Scientist: The target is a bacterial DUF3788 domain-containing protein.

Target sequence: MNTPLPERIYREDPLPNMDEIREFIAQKEAVQAFDSLLDFLNENYNFEQEVSFGGKNYGVIIRYRKNGKTLVSILPEKGAFSVILIYGKKEVITFNAYRESFSSHFTTIFDQTPQLHDGKWMLIRVEDGSLLQELERMIMIKKAIKREKREATN

Starting minibinder sequence: MSEEFFRKKFEESLKNLKKFLKEKKGLSDEEIEEVTKRLIILAELDIKSYAKNGYSVQYFDDRLFFLSLMIIDGDYDELKEHVEEALQ

Predicted structure:
């Protein structure tokens, strides 16, 4: 496969802030999807957002981490972003149990991802909001959310 | 691609990681061997799987990078879990 690598942010010092990352992505629909994903992660998980430099090949990485574990990694790209989502064997089984609730777009990504002895390490490129609901469900397979009561019902 | 192809890519990646751990993290050769042993276990399984199934070089490169990042960040419990999953 000879797909060109996406253009990523290769500035290590200083690391970009979120506004600079949005400006790099640039394309309106991709930035809206990016912001929506970050809102979902911030609202539903108590993981810390960490921005780091992933070297000459991967550039800037946004990770959501807690206790030395990563929930997702996000790679800003020109016109898009990519998400790295790692499934162990348990998550692979769960995805297959709910497979018919996913579109062919996501079942194709899942099926084309190498089946390794420890699971599947998926790379999901996102260019607009059309993929977000299913992506959020795939993240929830990795780590369930708890529904919280709204503050106003005290 | 062949096992030999993927093995060469892994060996180059491992060499670069070991150099980084020594020069930037100050680890001894013994410490480097200890922290990279689980990566080697997973890579040996991956090399066989990628060659057998014709998986893409890009997936192999991405996987090696993020496994290496776990070592660099000291995420050893997460890496151990991946080995346990792979062997069970």
């Amino acid at each position: 496969m000879n797909t060109p690598l996406p253009e990523r942010i290769y500035r290590e010092d200083p690391l970009p802030n979120m506004d600079e990352i949005r400006e790099f992505i640039a394309q309106k629909e991709a930035v809206q999807a990016f912001d929506s994903l970050l809102d979902f992660l911030n609202e539903n998980y108590n993981f810390e957002q960490e921005v780091s430099f992933g070297g000459k090949n991967y550039g800037v990485i946004i990770r959501y981490r807690k206790n030395g574990k990563t929930l997702v990694s996000i790679l800003p790209e020109k016109g898009a972003f990519s998400v790295i989502l790692i499934y162990g064997k348990k998550e692979v089984i769960t995805f297959n149990a709910y497979r018919e609730s996913f579109s062919s777009h996501f079942t194709t990504i899942f099926d084309q991802t190498p089946q390794l002895h420890d699971g599947k390490w998926m790379l999901i490129r996102v260019e607009d909001g059309s993929l977000l609901q299913e992506l959020e469900r795939m993240i929830m397979i990795k780590k369930a959310i708890k529904r919280e009561k709204r503050e106003a019902t005290n | 691609m062949s096992e030999e192809f993927f093995r060469k890519k892994f060996e180059e990646s491992l060499k670069n990681l070991k150099k980084f751990l020594k020069e930037k993290k100050g680890l001894s050769d013994e410490e480097i061997e200890e922290v990279t042993k689980r990566l080697i276990i997973l890579a040996e399984l991956d090399i066989k799987s990628y060659a057998k199934n014709g998986y893409s070089v890009q997936y192999f490169d991405d996987r090696l990078f993020f496994l290496s990042l776990m070592i660099i960040d000291g995420d050893y419990d997460e890496l151990k879990e991946h080995v346990e999953e792979a062997l069970q």

Colleague: All structures and effects discussed here are a model's predictions, plausible but untested by experiment.

Scientist: What does E to L at position 78 of the binder do?

Colleague: It gives a large predicted loss. E78, in helix 4, rests against target K69, and with leucine the model cannot place the binder reliably. An acid probably suits that positively charged neighbor better than a hydrocarbon does. The starting design remains the parent sequence.

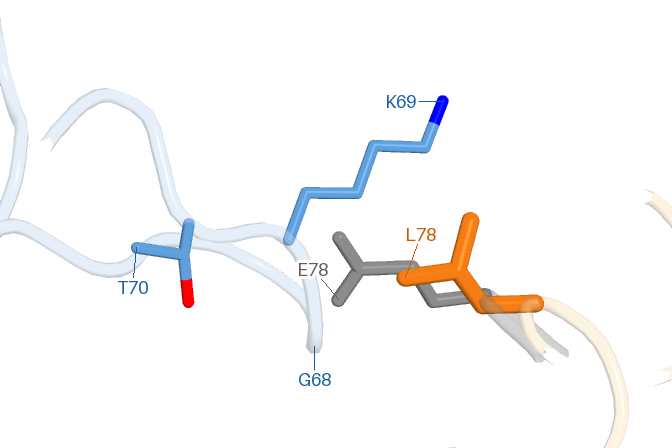
E to L at position 78, with the old side chain gray, the new one orange, and target G68, K69 and T70 blue. The close-ups each come from a single predicted structure, whose polar contacts are dashed; some don't hold up in repeat predictions, and the text doesn't count them.

Scientist: And L to I at position 67?

Colleague: That mutant is predicted to bind more weakly. L67, in helix 3, touches target W121, whereas isoleucine makes no lasting contact. Binder Q88 also loses its backbone hydrogen bond to target K89. Branching nearer the backbone may keep the side chain from reaching the ring.

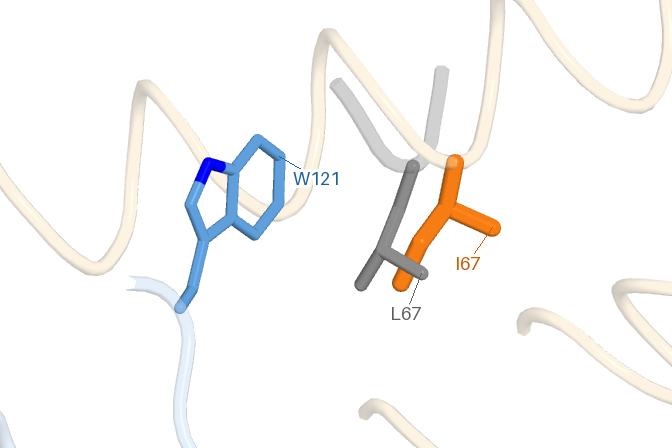
L to I at position 67, beside target W121.

Scientist: What about M to W at position 70, D to E at 73 and H to F at 82?

Colleague: The calculation strongly disfavors them. In the parent sequence, M70 and H82 touch target W121, H82 hydrogen-bonds to target D118, and D73 forms a salt bridge with target R63. The mutant has no dependable bound structure. Crowding around W121 is plausible, but no substitution can be singled out.

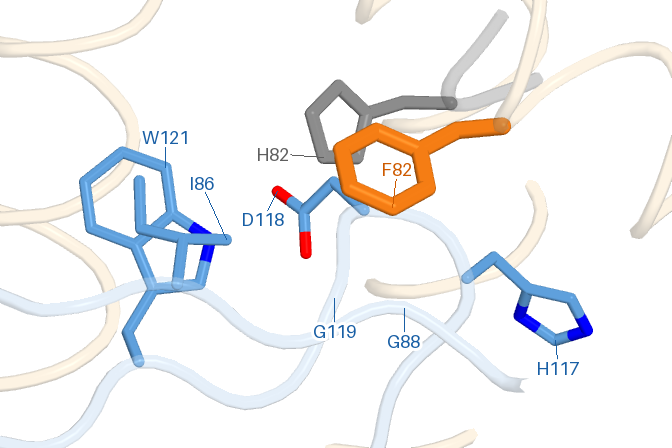
H to F at position 82, near target H117, D118 and W121.

Scientist: How does E to L at position 85 fare?

Colleague: It is predicted to be highly deleterious. E85, in helix 4, hydrogen-bonds with target K89 and lies against both K89 and D118. Leucine keeps only the D118 contact, while binder D75 loses target G68 and binder Q88 loses K89. This charged patch seems to prefer a polar side chain.

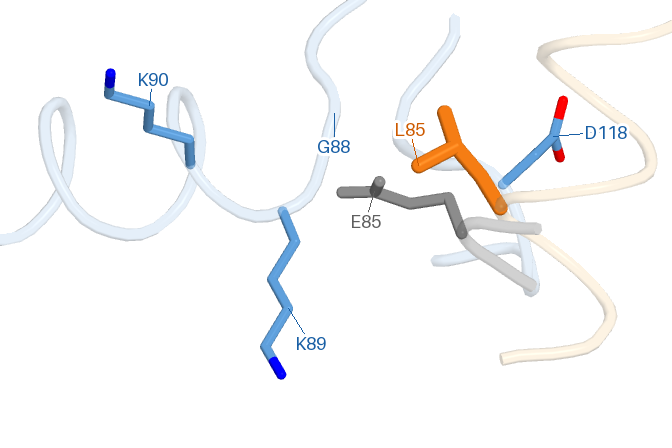
E to L at position 85, with target K89 and D118.

Scientist: Suppose we combine Q to R at position 58, H to R at 82 and A to K at 86?

Colleague: The predicted loss is large. Binder Q58 only grazes the target's N-terminal end, but H82 hydrogen-bonds to target D118, and A86 nestles against target H117 and D118. No reliable complex emerges for the mutant. Long, positive side chains may not fit there, even beside an acid.

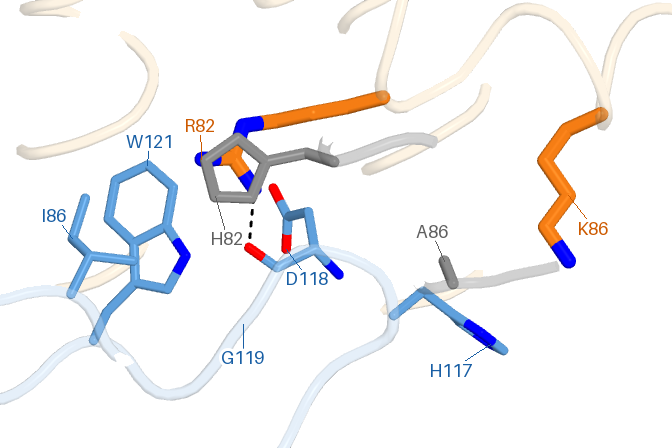
H to R at position 82 and A to K at 86, near target H117, D118 and W121.

Scientist: And D to E at position 62, D to H at 73 and E to D at 78?

Colleague: This mutant is predicted to bind much more weakly. Position 62 gives up its hydrogen bond to target Y58, and position 73 its salt bridge to target R63. D78 hydrogen-bonds to target T70 instead of lying against K69. Binder D75 picks up the bridge to R63, but binder F66 and L69 lose contact with target I61 and R63, respectively, so the damage may be spread out.

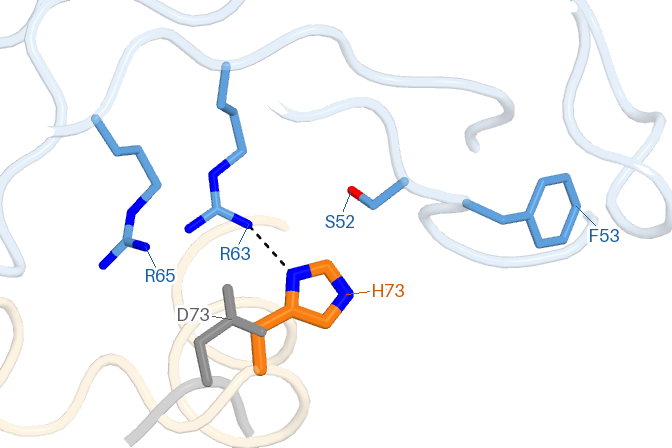
D to H at position 73, with target S52, F53, R63 and R65.

Scientist: What happens with L to Y at position 67, D to E at 75 and E to L at 78?

Colleague: They are strongly disfavored by the calculation. The original residues meet target W121, R65 and K69, respectively, and the mutant's placement is too uncertain to assign contacts. Leucine at 78 is very costly alone and could be explanation enough, so we learn little about the other two.

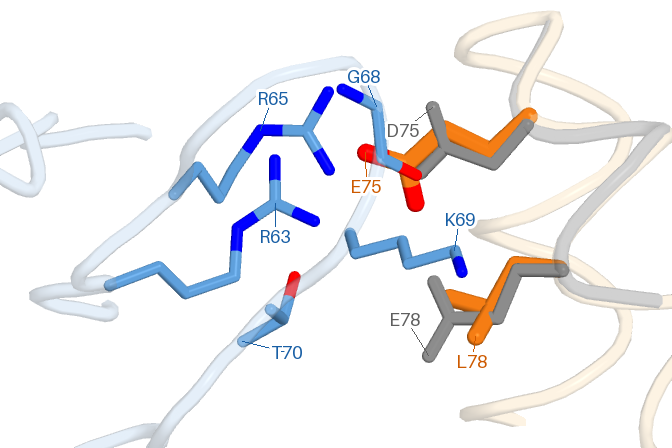
D to E at position 75 and E to L at 78, overlaid on the parent sequence's pose near target R65 and K69.

Scientist: How about Y to I at position 55, R to K at 63 and E to R at 78?

Colleague: A large predicted loss results. Binder Y55 normally engages target P114 and Q115, and binder R63 forms a salt bridge with target D118. The model settles on no convincing arrangement for the mutant. Arginine at 78 might repel target K69, though its share cannot be separated.

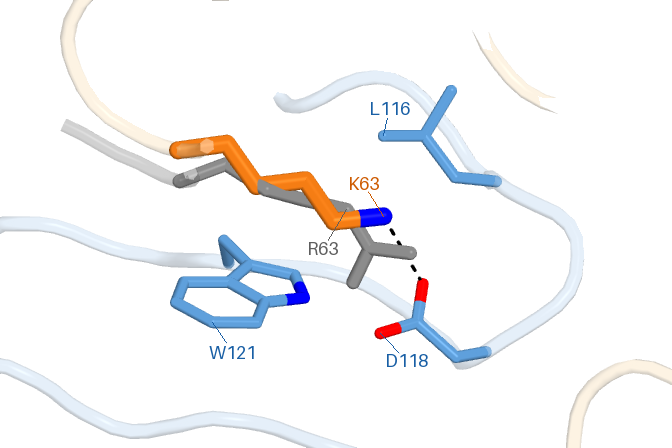
R to K at position 63, with target L116, D118 and W121.

Scientist: What does D to N at position 62 do?

Colleague: It is predicted to be deleterious. Asparagine still touches target Y58, but hydrogen-bonds to it through the backbone instead of the side chain, and binder L69 loses target R63. Perhaps the neutral amide gives up the acid's interaction without adding any useful surface.

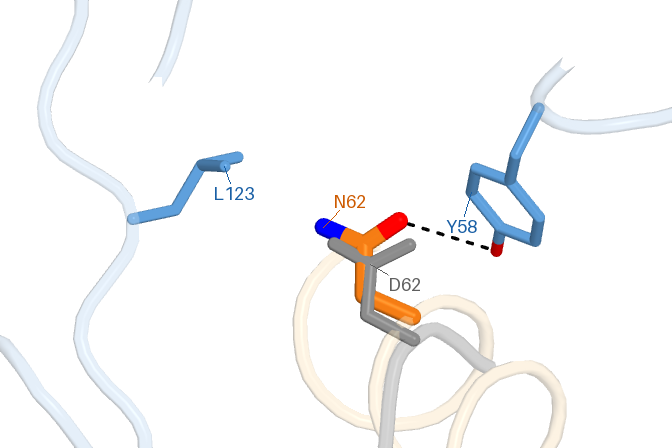
D to N at position 62, near target Y58 and L123.

Scientist: And L to M at position 69, E to T at 81 and E to D at 85?

Colleague: Together they are predicted to be neutral, so the parent sequence stays. M69 reaches target I61 as well as R63, T81 loses the salt bridge to target K69, and D85 remains against target K89 and D118. Gains and losses may cancel. Binder Q88's bond to K89 also disappears, suggesting that it is dispensable.

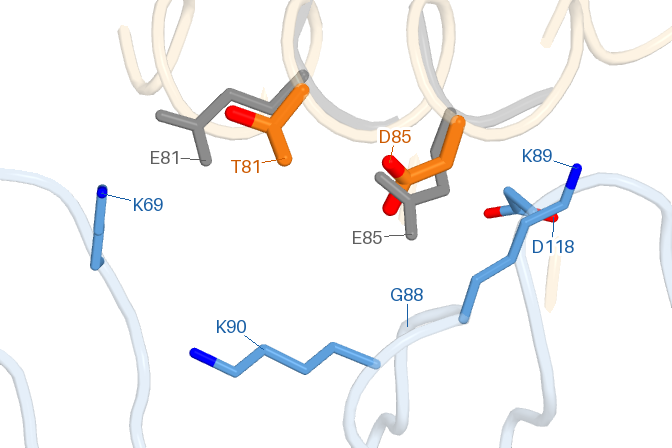
E to D at position 85 and E to T at 81, with target K69, K89 and D118.

Scientist: What about S to T at position 49?

Colleague: This mutant is predicted to bind much more tightly and becomes the parent sequence. S49, in helix 2, only brushes target H117, while threonine hydrogen-bonds to it. Both carry a hydroxyl, so the added methyl group may help hold it in a useful orientation.

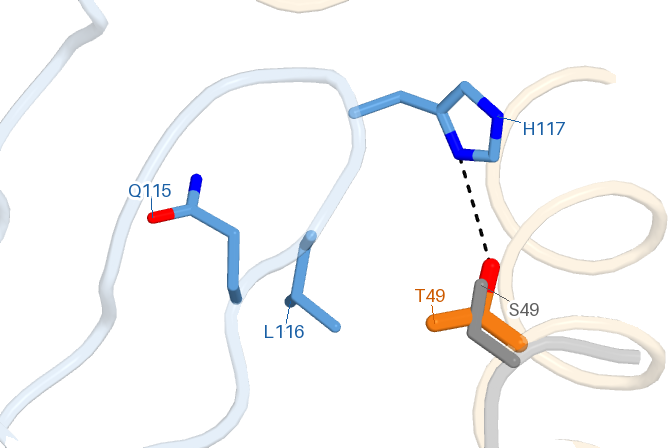
S to T at position 49, beside target Q115, L116 and H117.

Scientist: On that background, what does Y to L at position 55 do?

Colleague: It brings a large predicted loss. This loop residue still touches target P114, but its hydrogen bond to the backbone of target Q115 is gone, and binder Y50 loses P114. New contacts from binder Y59 and D75 apparently do not compensate. Tyrosine's reach and hydroxyl probably both matter.

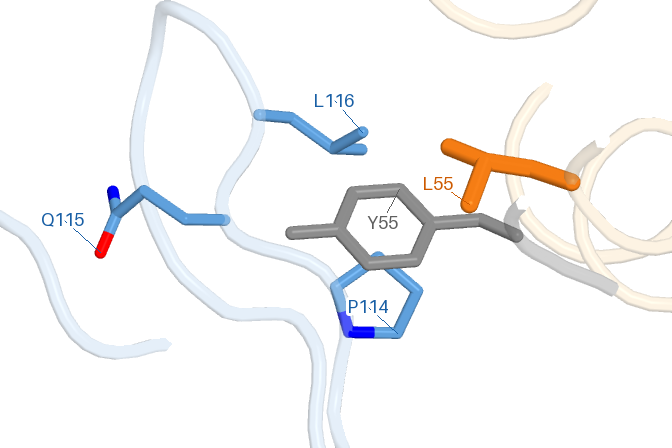
Y to L at position 55, with target P114, Q115 and L116.

Scientist: And D to F at position 62?

Colleague: Predicted binding is about the same, and the substitution is not kept. The hydrogen bonds to target Y58 give way to ring contacts with target Y58, I84, W121 and L123. Binder F65 and E78 lose target I61 and K69, respectively. Nonpolar burial seems to repay roughly what is lost.

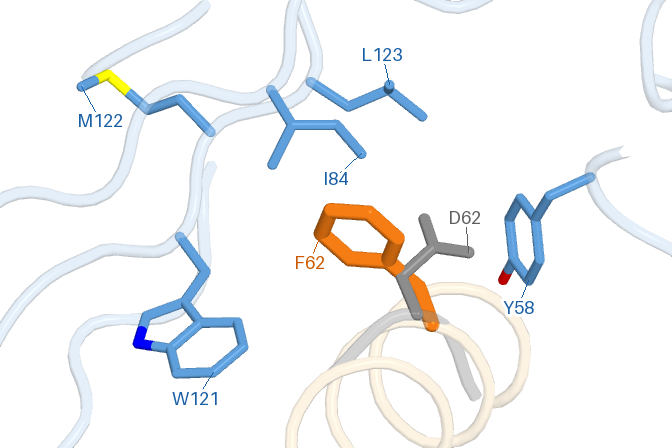
D to F at position 62, among target Y58, I84, W121 and L123.

Scientist: How does R to K at position 63 fare alone?

Colleague: It is predicted to be strongly deleterious. Lysine keeps the salt bridge to target D118 and contact with W121, but loses L116. The binder shifts, bringing its D46 to target L116 and H117, while its Y50, Y55 and Y59 lose interactions along target T113 to Q115. Charge appears insufficient; arginine's longer reach and flat end may help seat the binder.

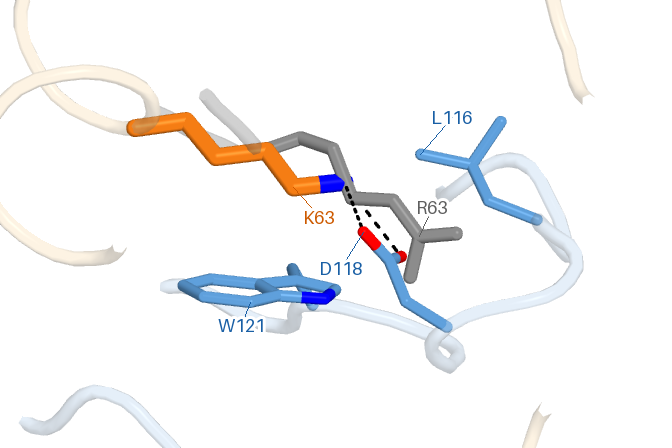
R to K at position 63, beside target L116, D118 and W121.

Scientist: What about Y to F at position 50, D to F at 62 and E to N at 85?

Colleague: That is a predicted gain, and all three enter the parent sequence. F50 retains target L116 but not P114, F62 lies against target Y58 and I84, and N85 keeps the backbone hydrogen bond to target K89 and contact with D118. Binder Y59 leaves target T113 to touch W121 and hydrogen-bond to its backbone. F62 alone is neutral, so the benefit presumably comes from the other substitutions or the combination.

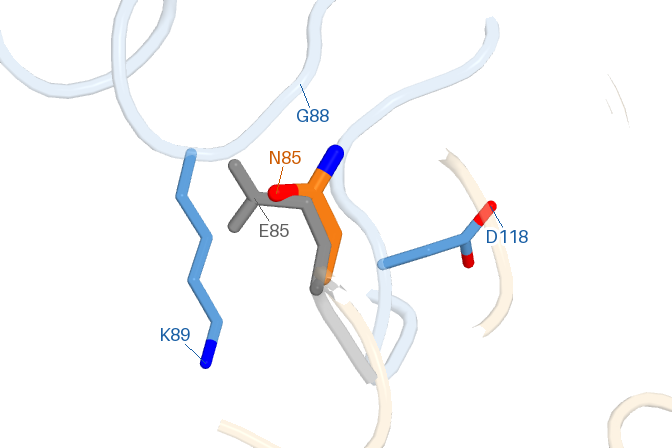
E to N at position 85, with target G88, K89 and D118.

Scientist: And T to S at position 49, D to N at 61 and F to D at 62?

Colleague: The mutant is predicted to bind far more weakly. Serine loses the hydrogen bond to target H117, and binder Y55 loses its bond to target Q115. Position 61 hardly meets target Y58 either way, while D62 regains a hydrogen bond to Y58 but loses I84. Given threonine's effect alone, its removal is the likeliest cause.

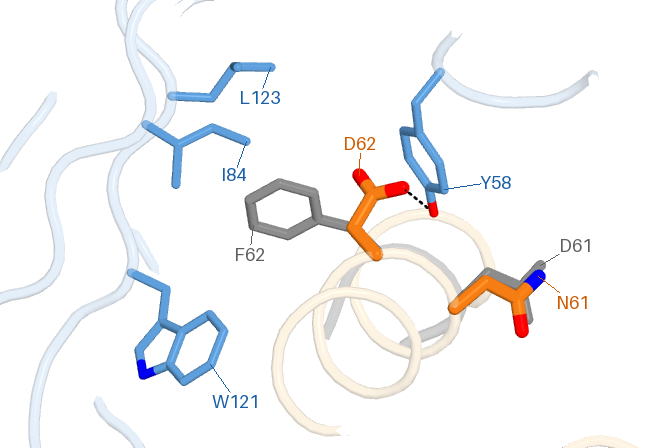
F to D at position 62 and D to N at 61, near target Y58 and I84.

Scientist: What comes of L to R at position 45, F to I at 65 and D to N at 73?

Colleague: The calculation disfavors them. R45 still touches target H117, I65 keeps target Y58 while trading G54 for N57, and N73 cannot make the salt bridge to target R63. Binder D75 takes up that bridge but loses target G68. The missing charge or ring could be responsible; the contacts do not settle it.

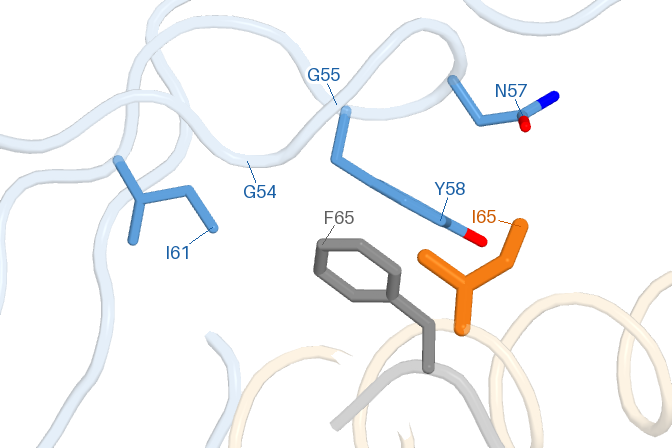
F to I at position 65, with target G54, N57, Y58 and I61.

Scientist: Which design comes out best overall?

Colleague: The one carrying S to T at position 49, Y to F at 50, D to F at 62 and E to N at 85. It is predicted to bind much more tightly than the start, with a confidently modelled interface.

Final sequence: MSEEFFRKKFEESLKNLKKFLKEKKGLSDEEIEEVTKRLIILAELDIKTFAKNGYSVQYFDFRLFFLSLMIIDGDYDELKEHVENALQ

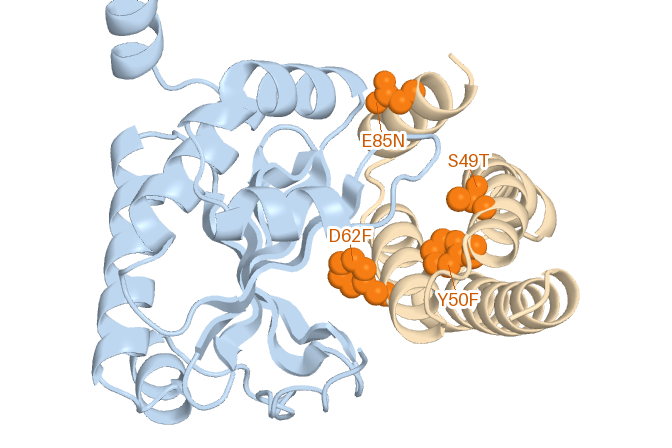
The final complex, with the target pale blue, the binder pale orange and the side chains that differ from the start as orange spheres.

Scientist: So what does this target want from a binder?

Colleague: Along the target loop from P114 to D118, the predictions favor threonine at binder position 49, tyrosine at 55 and arginine at 63, each supported by a single substitution. They also favor leucine at 67, which joins binder Y59, F65, F66 and M70 in covering the nonpolar surface around target Y58, I61, I84 and W121. Position 62 accepts a hydrogen-bonding aspartate or a large phenylalanine ring.

At the edges, they favor glutamate at 78, near target K69, and a polar residue at 85. Keeping binder D73 and D75 opposite the target's arginines, and H82 and small A86 beside target D118, also looks sensible, though that evidence comes only from combined substitutions. The predictions argue against leucine at 55, 78 or 85, and against several seemingly conservative choices: serine at 49, asparagine at 62, lysine at 63 and isoleucine at 67.